Mutations in a minibinder designed against Tranquillimonas rosea acetolactate synthase

The starting design is an 85-residue minibinder that lays three strands and part of its first helix against acetolactate synthase from Tranquillimonas rosea. The target sequence used may be a single domain of the protein. All structures and binding effects described here are computed predictions, not laboratory measurements.

Target sequence: MRHAIPNRTAAILVAGLVCAGTPAAAQQDIHLPSGRDVSLIEMRTDSPGADRIYRFRFLAPGLEGPSDFDTAEDDMAYLCEHYAIPHLPEDGPAADRIVVSLSDREIPFGQSVPEAVQFFEAYRPEGGTCIWEGL

Starting design: MKHLRVLKKLLEKGVPFSASVIKGSNGYWALANFVSEKDGKPTNAPFMIEGKTEEEAIEKLLEAAKKDKDIKEAIEKVEKEVEEE

Backbone model:
């Protein structure tokens, strides 16, 4: 009796590898008090060890346009305080500023996409909170 | 300080609904969330530009924003007003 199991070929190589290849590790579903769901696209700094600005870029598929600014402003402040501050690198430079952005689609950093809806704000972290220092 | 005055007047007029100037490690960053229009609908036009000084960062931000026709018109109108003060 041969113990060659055909199932190992079909199940292991096809289904298992496909599931392991998902990019879900970069997506974190965050349910905001506004009811909006967002996920982190990335965190960036200008350069390691020299930059005191940390950028947290979030995907927010439900954004429709400038009429969302008031809720997006509240969402960004919440994300700064409750997501960005706890996720600052322990061994990195102290954050002088945190920039939070929301966009309805993934936009390459530093590029303009006219059809995209994007907001961002900058905050000064202080005592576990985020202080908005806009003009 | 002329560019900061222009940016502040633009804020008063609601051209951007928020703007900031932040000190970074090697200079300054100017940020603004401008409103523009496309096909009769309001759209967002966010900008974040680095400069060696506050004035340079703001100047670069205003020049970048001028690539949008409607924002350019608003900026140039305010620039003329500031010059006449």
């Amino acid at each position: 009796m041969r113990h060659a199991i055909p199932n190992r070929t079909a199940a292991i190589l096809v289904a298992g590898l496909v599931c392991a290849g998902t990019p879900a590790a970069a997506q974190q579903d965050i349910h905001l008090p506004s009811g909006r769901d967002v996920s982190l696209i990335e965190m960036r700094t200008d350069s390691p060890g020299a930059d005191r600005i940390y950028r947290f870029r979030f995907l927010a598929p439900g954004l429709e346009g400038p009429s969302d600014f008031d809720t997006a402003e509240d969402d960004m402040a919440y994300l700064c305080e409750h997501y960005a501050i706890p996720h600052l690198p322990e061994d990195g430079p102290a954050a002088d500023r945190i920039v939070v952005s929301l966009s309805d689609r993934e936009i390459p950093f530093g590029q303009s996409v006219p059809e995209a809806v994007q907001f961002f704000e900058a905050y000064r972290p202080e005592g576990g909170t985020c202080i908005w220092e806009g003009l | 300080m002329k560019h900061l005055r222009v940016l502040k007047k633009l804020l008063e007029k609601g051209v951007p609904f928020s703007a900031s100037v932040i000190k970074g490690s090697n200079g300054y960053w100017a940020l603004a969330n401008f409103v523009s229009e496309k096909d009769g609908k309001p759209t967002n036009a966010p900008f974040m530009i680095e400069g060696k000084t506050e004035e340079e960062a703001i100047e670069k931000l205003l020049e970048a924003a001028k690539k949008d026709k409607d924002i350019k018109e608003a900026i140039e109108k305010v620039e003329k007003e500031v010059e006449e003060e």

The binder's first helix covers Leu135, the last residue of the target sequence. Its first strand runs from the target's Pro66 and Phe69 past Glu121 to Arg97, while its second and third strands lie over the target strand bearing Gln118, Phe119 and Phe120. Every mutation is in the binder. Each variant is compared with the parent, the best design up to that point, which stays in place unless a replacement is stated.

The first variant carries p.Val21Ser, in the first strand, where valine only grazes the target's Leu135. Predicted affinity falls. No reliable pose emerges, so contacts cannot explain the loss, although serine may support a strand less well than the branched valine.

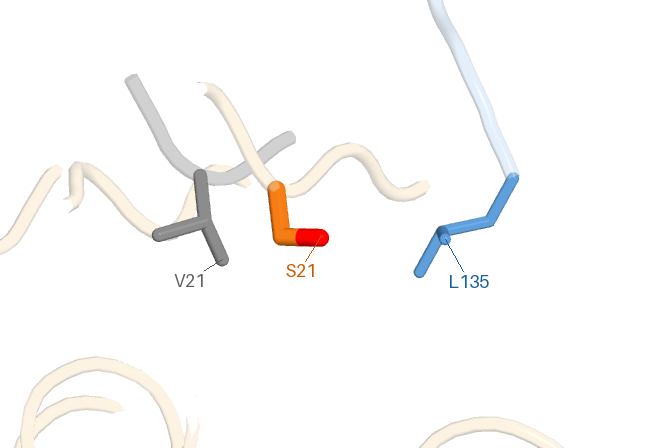
Close-up of p.Val21Ser near Leu135, with the old side chain gray, the new one orange and target residues blue. Throughout, dashed lines are the polar contacts of just the one model drawn; the text counts only contacts that most of the models share.

Two first-strand mutations, p.Ser18Val and p.Lys23Tyr, come together. Ser18 hydrogen-bonds to the target's Glu121, and Lys23 lightly touches its Arg97. Predicted binding is much weaker, and the variant cannot be placed with confidence. Valine has no hydroxyl to offer Glu121, a plausible cost, but either mutation could be responsible.

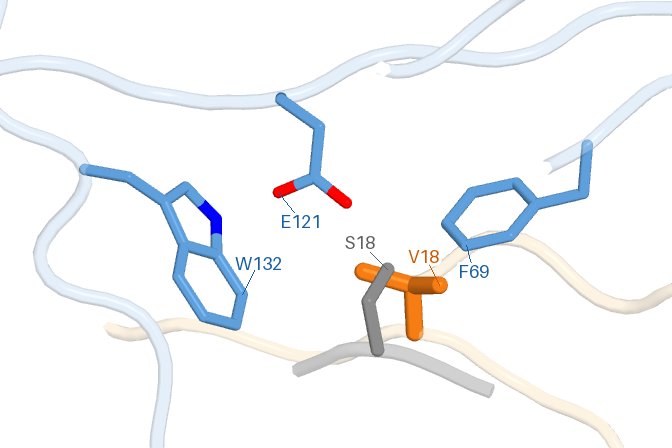
p.Ser18Val, overlaid on the parent's pose, with the target's Phe69, Glu121 and Trp132.

In the second strand, p.Val35Leu lengthens a side chain that rests on the target's Pro66. The variant comes out behind in the prediction. Its pose is uncertain, so it is only an inference that leucine, which branches farther from the backbone, fits this spot less well.

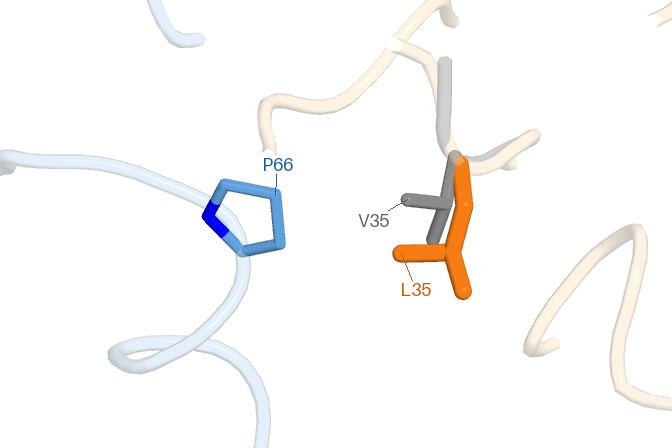
p.Val35Leu, overlaid on the parent's pose, beside the target's Pro66.

The next variant combines p.Leu7Phe in the first helix with p.Ser25Thr in a loop. Leu7 lies against the target's Leu135, and Ser25 hydrogen-bonds to the backbone of its Ala50 and Arg52. The pair is expected to hurt. Both mutations add bulk at existing contacts, but without a dependable pose neither can be singled out.

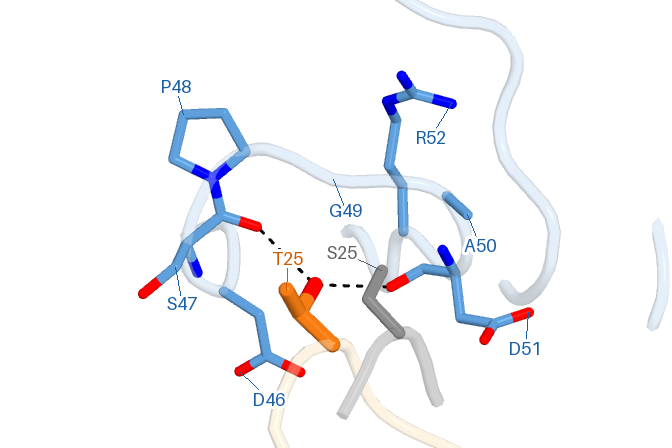
p.Ser25Thr and the target segment from Asp46 to Arg52.

With p.Phe17Gln, a polar side chain replaces a first-strand ring that sits against the target's Pro66, Phe69 and Phe119. Predicted affinity rises sharply, and this variant becomes the parent. Gln17 still lies against Pro66 and Phe69 and adds a hydrogen bond to the Pro66 backbone, so this seemingly hydrophobic patch probably rewards a side chain that can also satisfy a carbonyl. Elsewhere, the binder's Ser18 meets Phe69, and its Lys23 and Ser25 gain backbone hydrogen bonds with the target's Arg97 and Asp51, respectively.

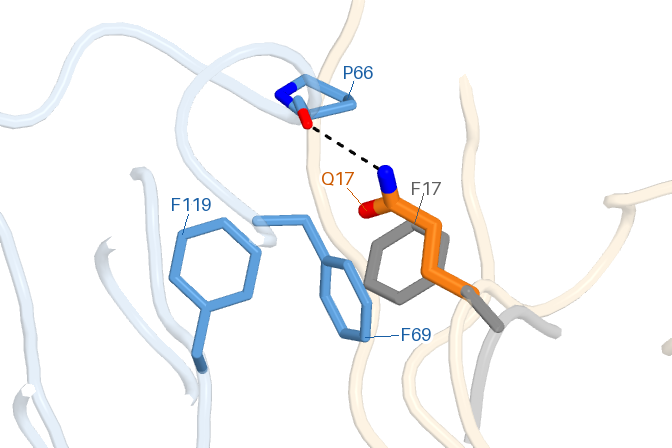
p.Phe17Gln with the target's Pro66, Phe69 and Phe119.

p.Ser20Ala removes a first-strand hydroxyl in light contact with the target's Glu121 and Trp132 through Leu135. Predicted binding is essentially unchanged. Alanine stays loosely beside residues 133 to 135, and the binder's Ile22 gains contact with the target's Glu133, while hydrogen bonds from binder residues 23 and 25 disappear. The hydroxyl appears dispensable in this parent.

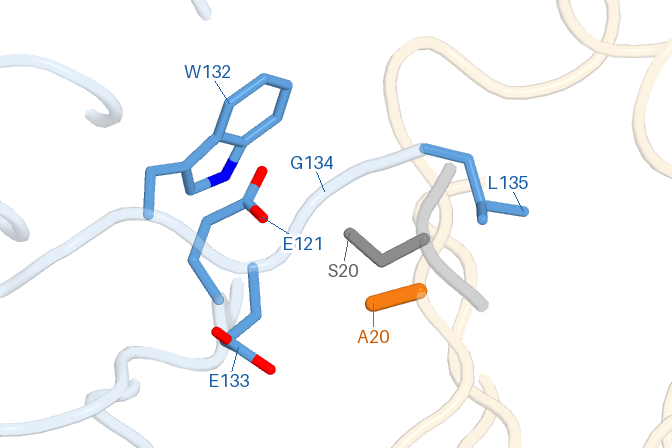
p.Ser20Ala with the target's Glu121 and Trp132 through Leu135.

p.Trp29Tyr in the second strand is paired with p.Phe47Leu in the third. Trp29 contacts the target's Pro48 and Ile53 and hydrogen-bonds to its Asp51, whereas Phe47 just brushes its Phe120. The variant is predicted to bind better, and both mutations are carried forward. Tyr29 keeps the hydrogen bond and lies against Asp51 and Ile53, while Leu47 remains marginal. The smaller polar ring may suit this partly polar surface, but the gain cannot be assigned to either mutation.

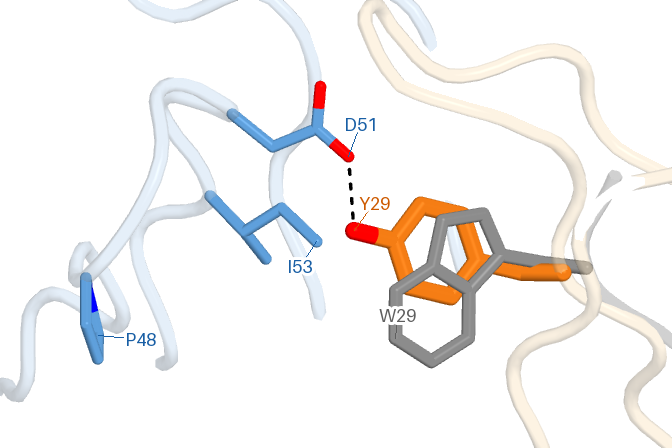
p.Trp29Tyr with the target's Pro48, Asp51 and Ile53.

Next come p.Leu31Met and p.Leu47Glu. Leu31, in the second strand, rests on the target's Phe120 and Glu121, and Leu47 skims Phe120. The prediction is about level with the parent. Met31 additionally reaches the target's Val99 and Ala122, while Glu47 forms a salt bridge with its Arg57, hydrogen-bonds to Ser101 and Gln118, and contacts Phe109 and Phe120. However, the pose shifts, and the binder's Gln17 and Ser18 lose hold of the target's Pro66 and Phe69, respectively. Gains on one side may be cancelled on the other.

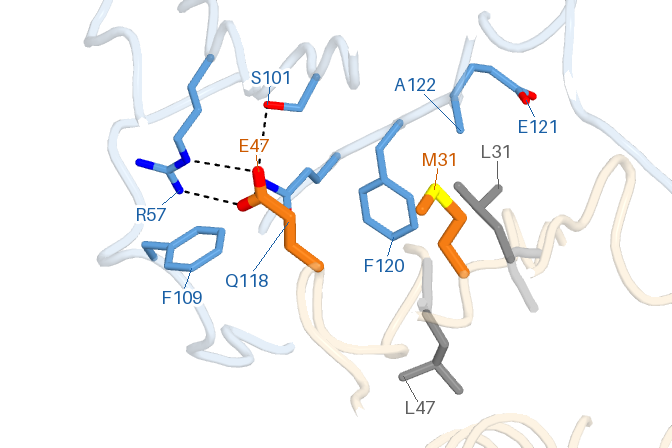
p.Leu31Met and p.Leu47Glu with target residues including Arg57, Ser101, Gln118 and Phe120.

p.Leu11Ala shortens a first-helix side chain that leans on the target's Leu135. Predicted affinity holds steady. Alanine scarcely reaches Leu135, but the binder's Lys8 now lies against it, which may make up for the lost contact.

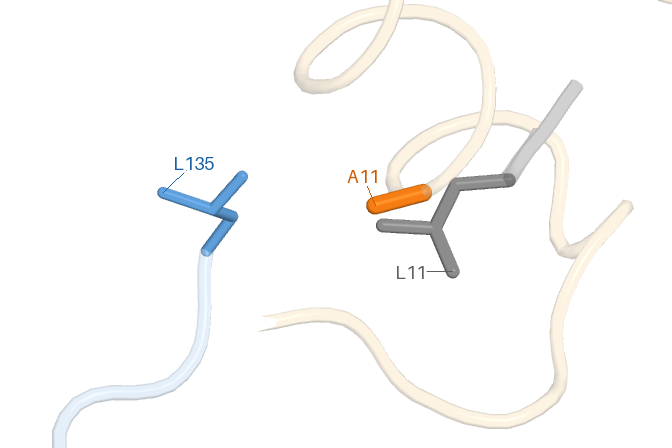
p.Leu11Ala beside the target's Leu135.

p.Lys23Pro alters a first-strand residue that makes a backbone hydrogen bond with the target's Arg97. The variant comes out ahead in the prediction and becomes the parent. Proline trades that bond for close contact with Arg97. The binder's Ser20 now hydrogen-bonds to the backbone of the target's Glu133, and its Ile22 reaches the target's Ala122, although binder residues 25 and 29 lose contacts with the target's Asp51. The rigid ring may hold this part of the strand in a favorable shape.

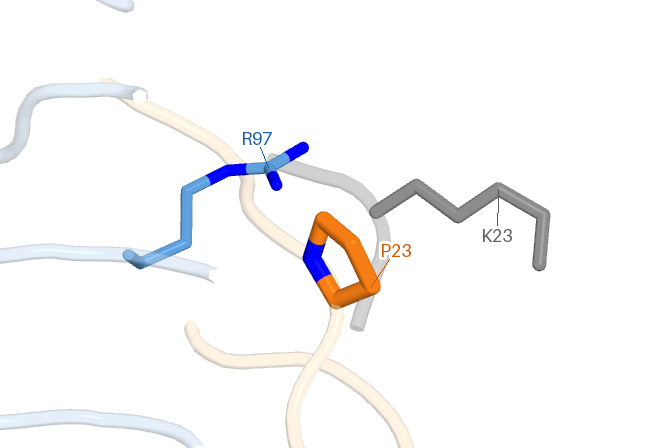
p.Lys23Pro beside the target's Arg97.

In the third strand, p.Thr43Val swaps a hydroxyl for a methyl group on a residue at the fringe of the target's Pro66. The prediction hardly moves. Valine is just as peripheral, and although the binder's Asn44 gains contact with Pro66, polarity at position 43 seems to matter little.

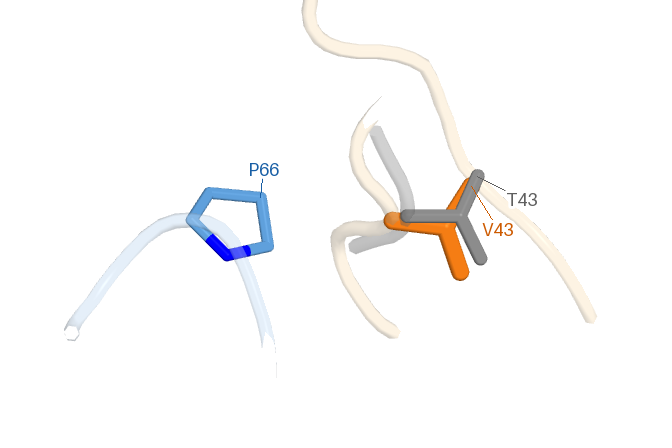
p.Thr43Val near the target's Pro66.

p.Met48Phe puts a ring in place of a third-strand methionine lying across the target's Arg55 and Phe120. Predicted binding is about as strong as before. Phenylalanine keeps both contacts and reaches the target's Val99, so there appears to be room for more bulk but no reward for it.

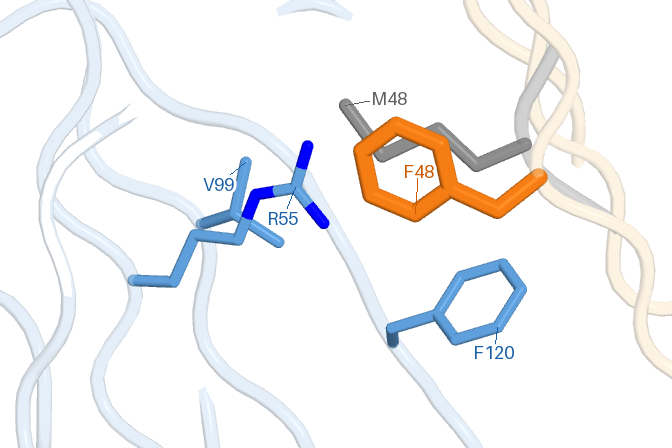
p.Met48Phe with the target's Arg55, Val99 and Phe120.

p.Met48Asn replaces the same methionine, over the target's Arg55 and Phe120, with a short polar residue. This is expected neither to help nor to hurt. Asparagine makes only glancing contact with either residue. Together with the phenylalanine result, this suggests that packing at position 48 contributes little.

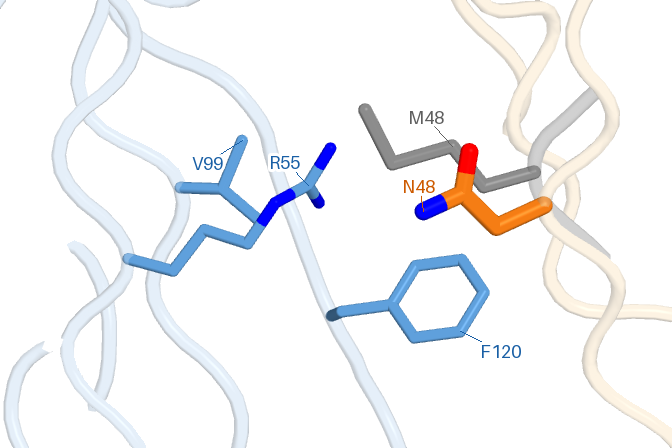
p.Met48Asn with the target's Arg55, Val99 and Phe120.

Another variant joins p.Leu4Glu to p.Val35Ile. Leu4, in the first helix, has slight contact with the target's Leu135, and Val35 sits on its Pro66. Predicted affinity stays about the same. Glu4 finds no lasting partner, and Ile35 keeps the Pro66 contact. Isoleucine shares valine's branching near the backbone, which may be why it appears tolerated where leucine is not, though the parents differ.

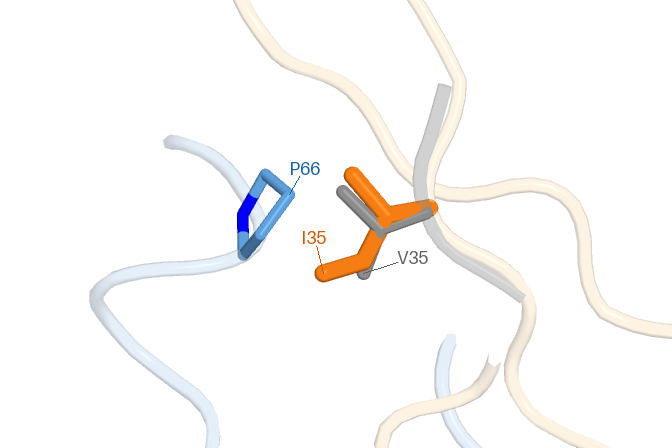
p.Val35Ile, from the variant with p.Leu4Glu, beside the target's Pro66.

p.Pro23Gly removes the ring that lies against the target's Arg97. The variant is predicted to bind worse. Glycine restores the backbone hydrogen bond with Arg97, but the binder's Ser20 loses its packing against the target's Glu133, and its Asn44 no longer bonds to the backbone of the target's Gln118. Lysine and glycine both make the Arg97 bond and both trail proline, suggesting that the ring's contact or rigidity is worth more.

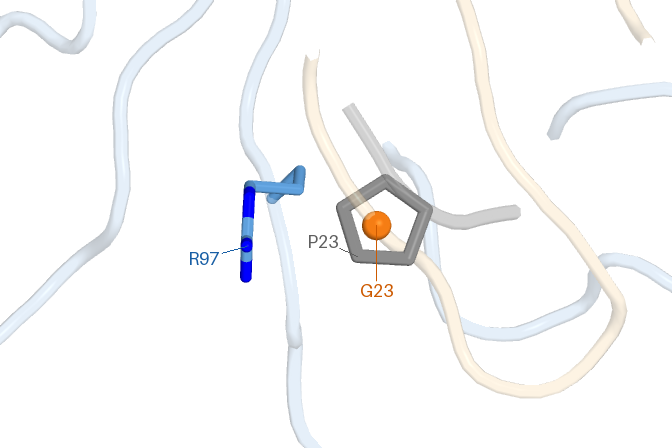
p.Pro23Gly beside the target's Arg97.

p.Val35Ile returns, this time with p.Leu47Val. In the parent, Val35 meets the target's Pro66 and Leu47 grazes its Phe120. Predicted binding is weaker. Both new residues keep those contacts, and the binder's Ser20 loses packing against the target's Glu133, which explains little. Because Ile35 appears in an earlier neutral variant, Val47 is the likelier cause, though neither is tested alone.

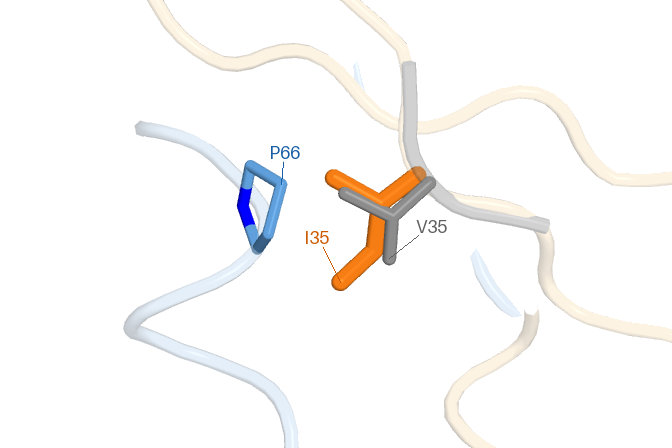
p.Val35Ile, from the variant with p.Leu47Val, beside the target's Pro66.

p.Ala19Ile enlarges a first-strand residue whose backbone hydrogen-bonds to that of the target's Leu135. Predicted affinity drops. Isoleucine keeps the bond and presses its side chain against Leu135, but the binder's Leu7 and Leu11 both lose that residue, and its Ser20 loses the bond to the target's Glu133. Despite new hydrogen bonds from binder residues 23 and 25, the added bulk probably disturbs how the target's end settles between helix and strand.

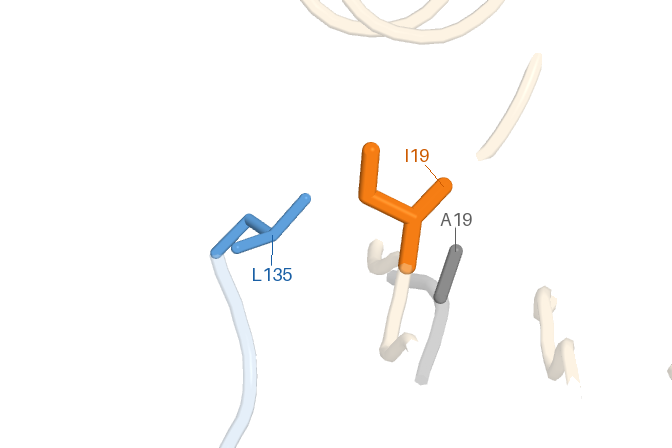
p.Ala19Ile beside the target's Leu135.

p.Leu31Arg introduces a charge where leucine lies against the target's Phe120 and Ala122. The variant comes out far behind in the prediction. Arginine forms a salt bridge with the target's Glu121 and a hydrogen bond to the Phe120 backbone, but it no longer meets Ala122, and the binder's Ser20 and Ile22 lose contacts with the target's Glu133. Accommodating a long, charged side chain at this largely nonpolar site probably costs more than the new bonds return.

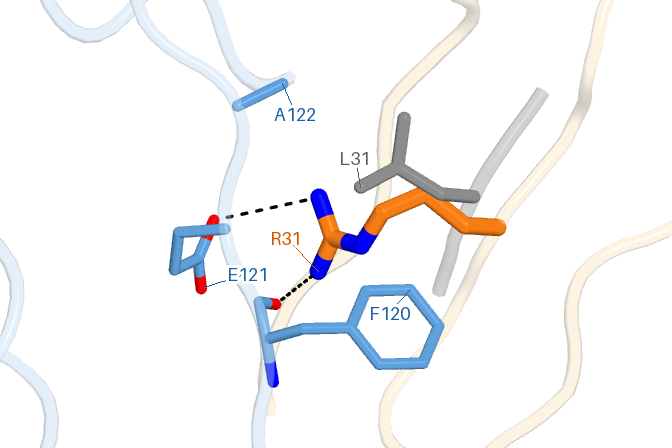
p.Leu31Arg with the target's Phe120, Glu121 and Ala122.

The best design overall carries p.Phe17Gln, p.Lys23Pro, p.Trp29Tyr and p.Phe47Leu. Its predicted binding is much stronger than that of the starting design, and its interface is modelled with confidence.

Final design: MKHLRVLKKLLEKGVPQSASVIPGSNGYYALANFVSEKDGKPTNAPLMIEGKTEEEAIEKLLEAAKKDKDIKEAIEKVEKEVEEE

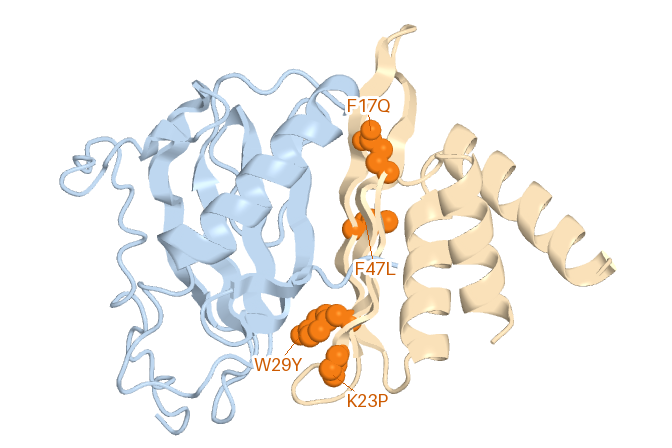
The final complex, with the target pale blue, the binder pale orange and side chains that differ from the start as orange spheres.

Against this target, the predictions favor a binder with glutamine at position 17, able both to lie against the target's Pro66 and Phe69 and to hydrogen-bond to the backbone there, and with proline at 23 against the target's Arg97. They favor a nonpolar residue at 31 over the target's Phe120 and Ala122, valine or possibly isoleucine at 35 on its Pro66, a small residue at 19 beside its Leu135, and valine over serine at 21. Tyr29 and Leu47 are favored as a pair. The modelled interface also retains hydrogen bonds from the binder's Ser18 and Asn33 to the target's Glu121, and from its Asn44 to the backbone of the target's Gln118.

Binder positions 11, 20, 43 and 48 tolerate the substitutions tried. The predictions disfavor arginine at 31, added bulk at 19, leucine at 35 and glycine at 23, as well as Val18 with Tyr23, Phe7 with Thr25, and Ile35 with Val47. Added contacts, even salt bridges, bring no predicted gain in the variants where the binder loosens its hold around the target's Pro66 or its terminal Glu133 to Leu135.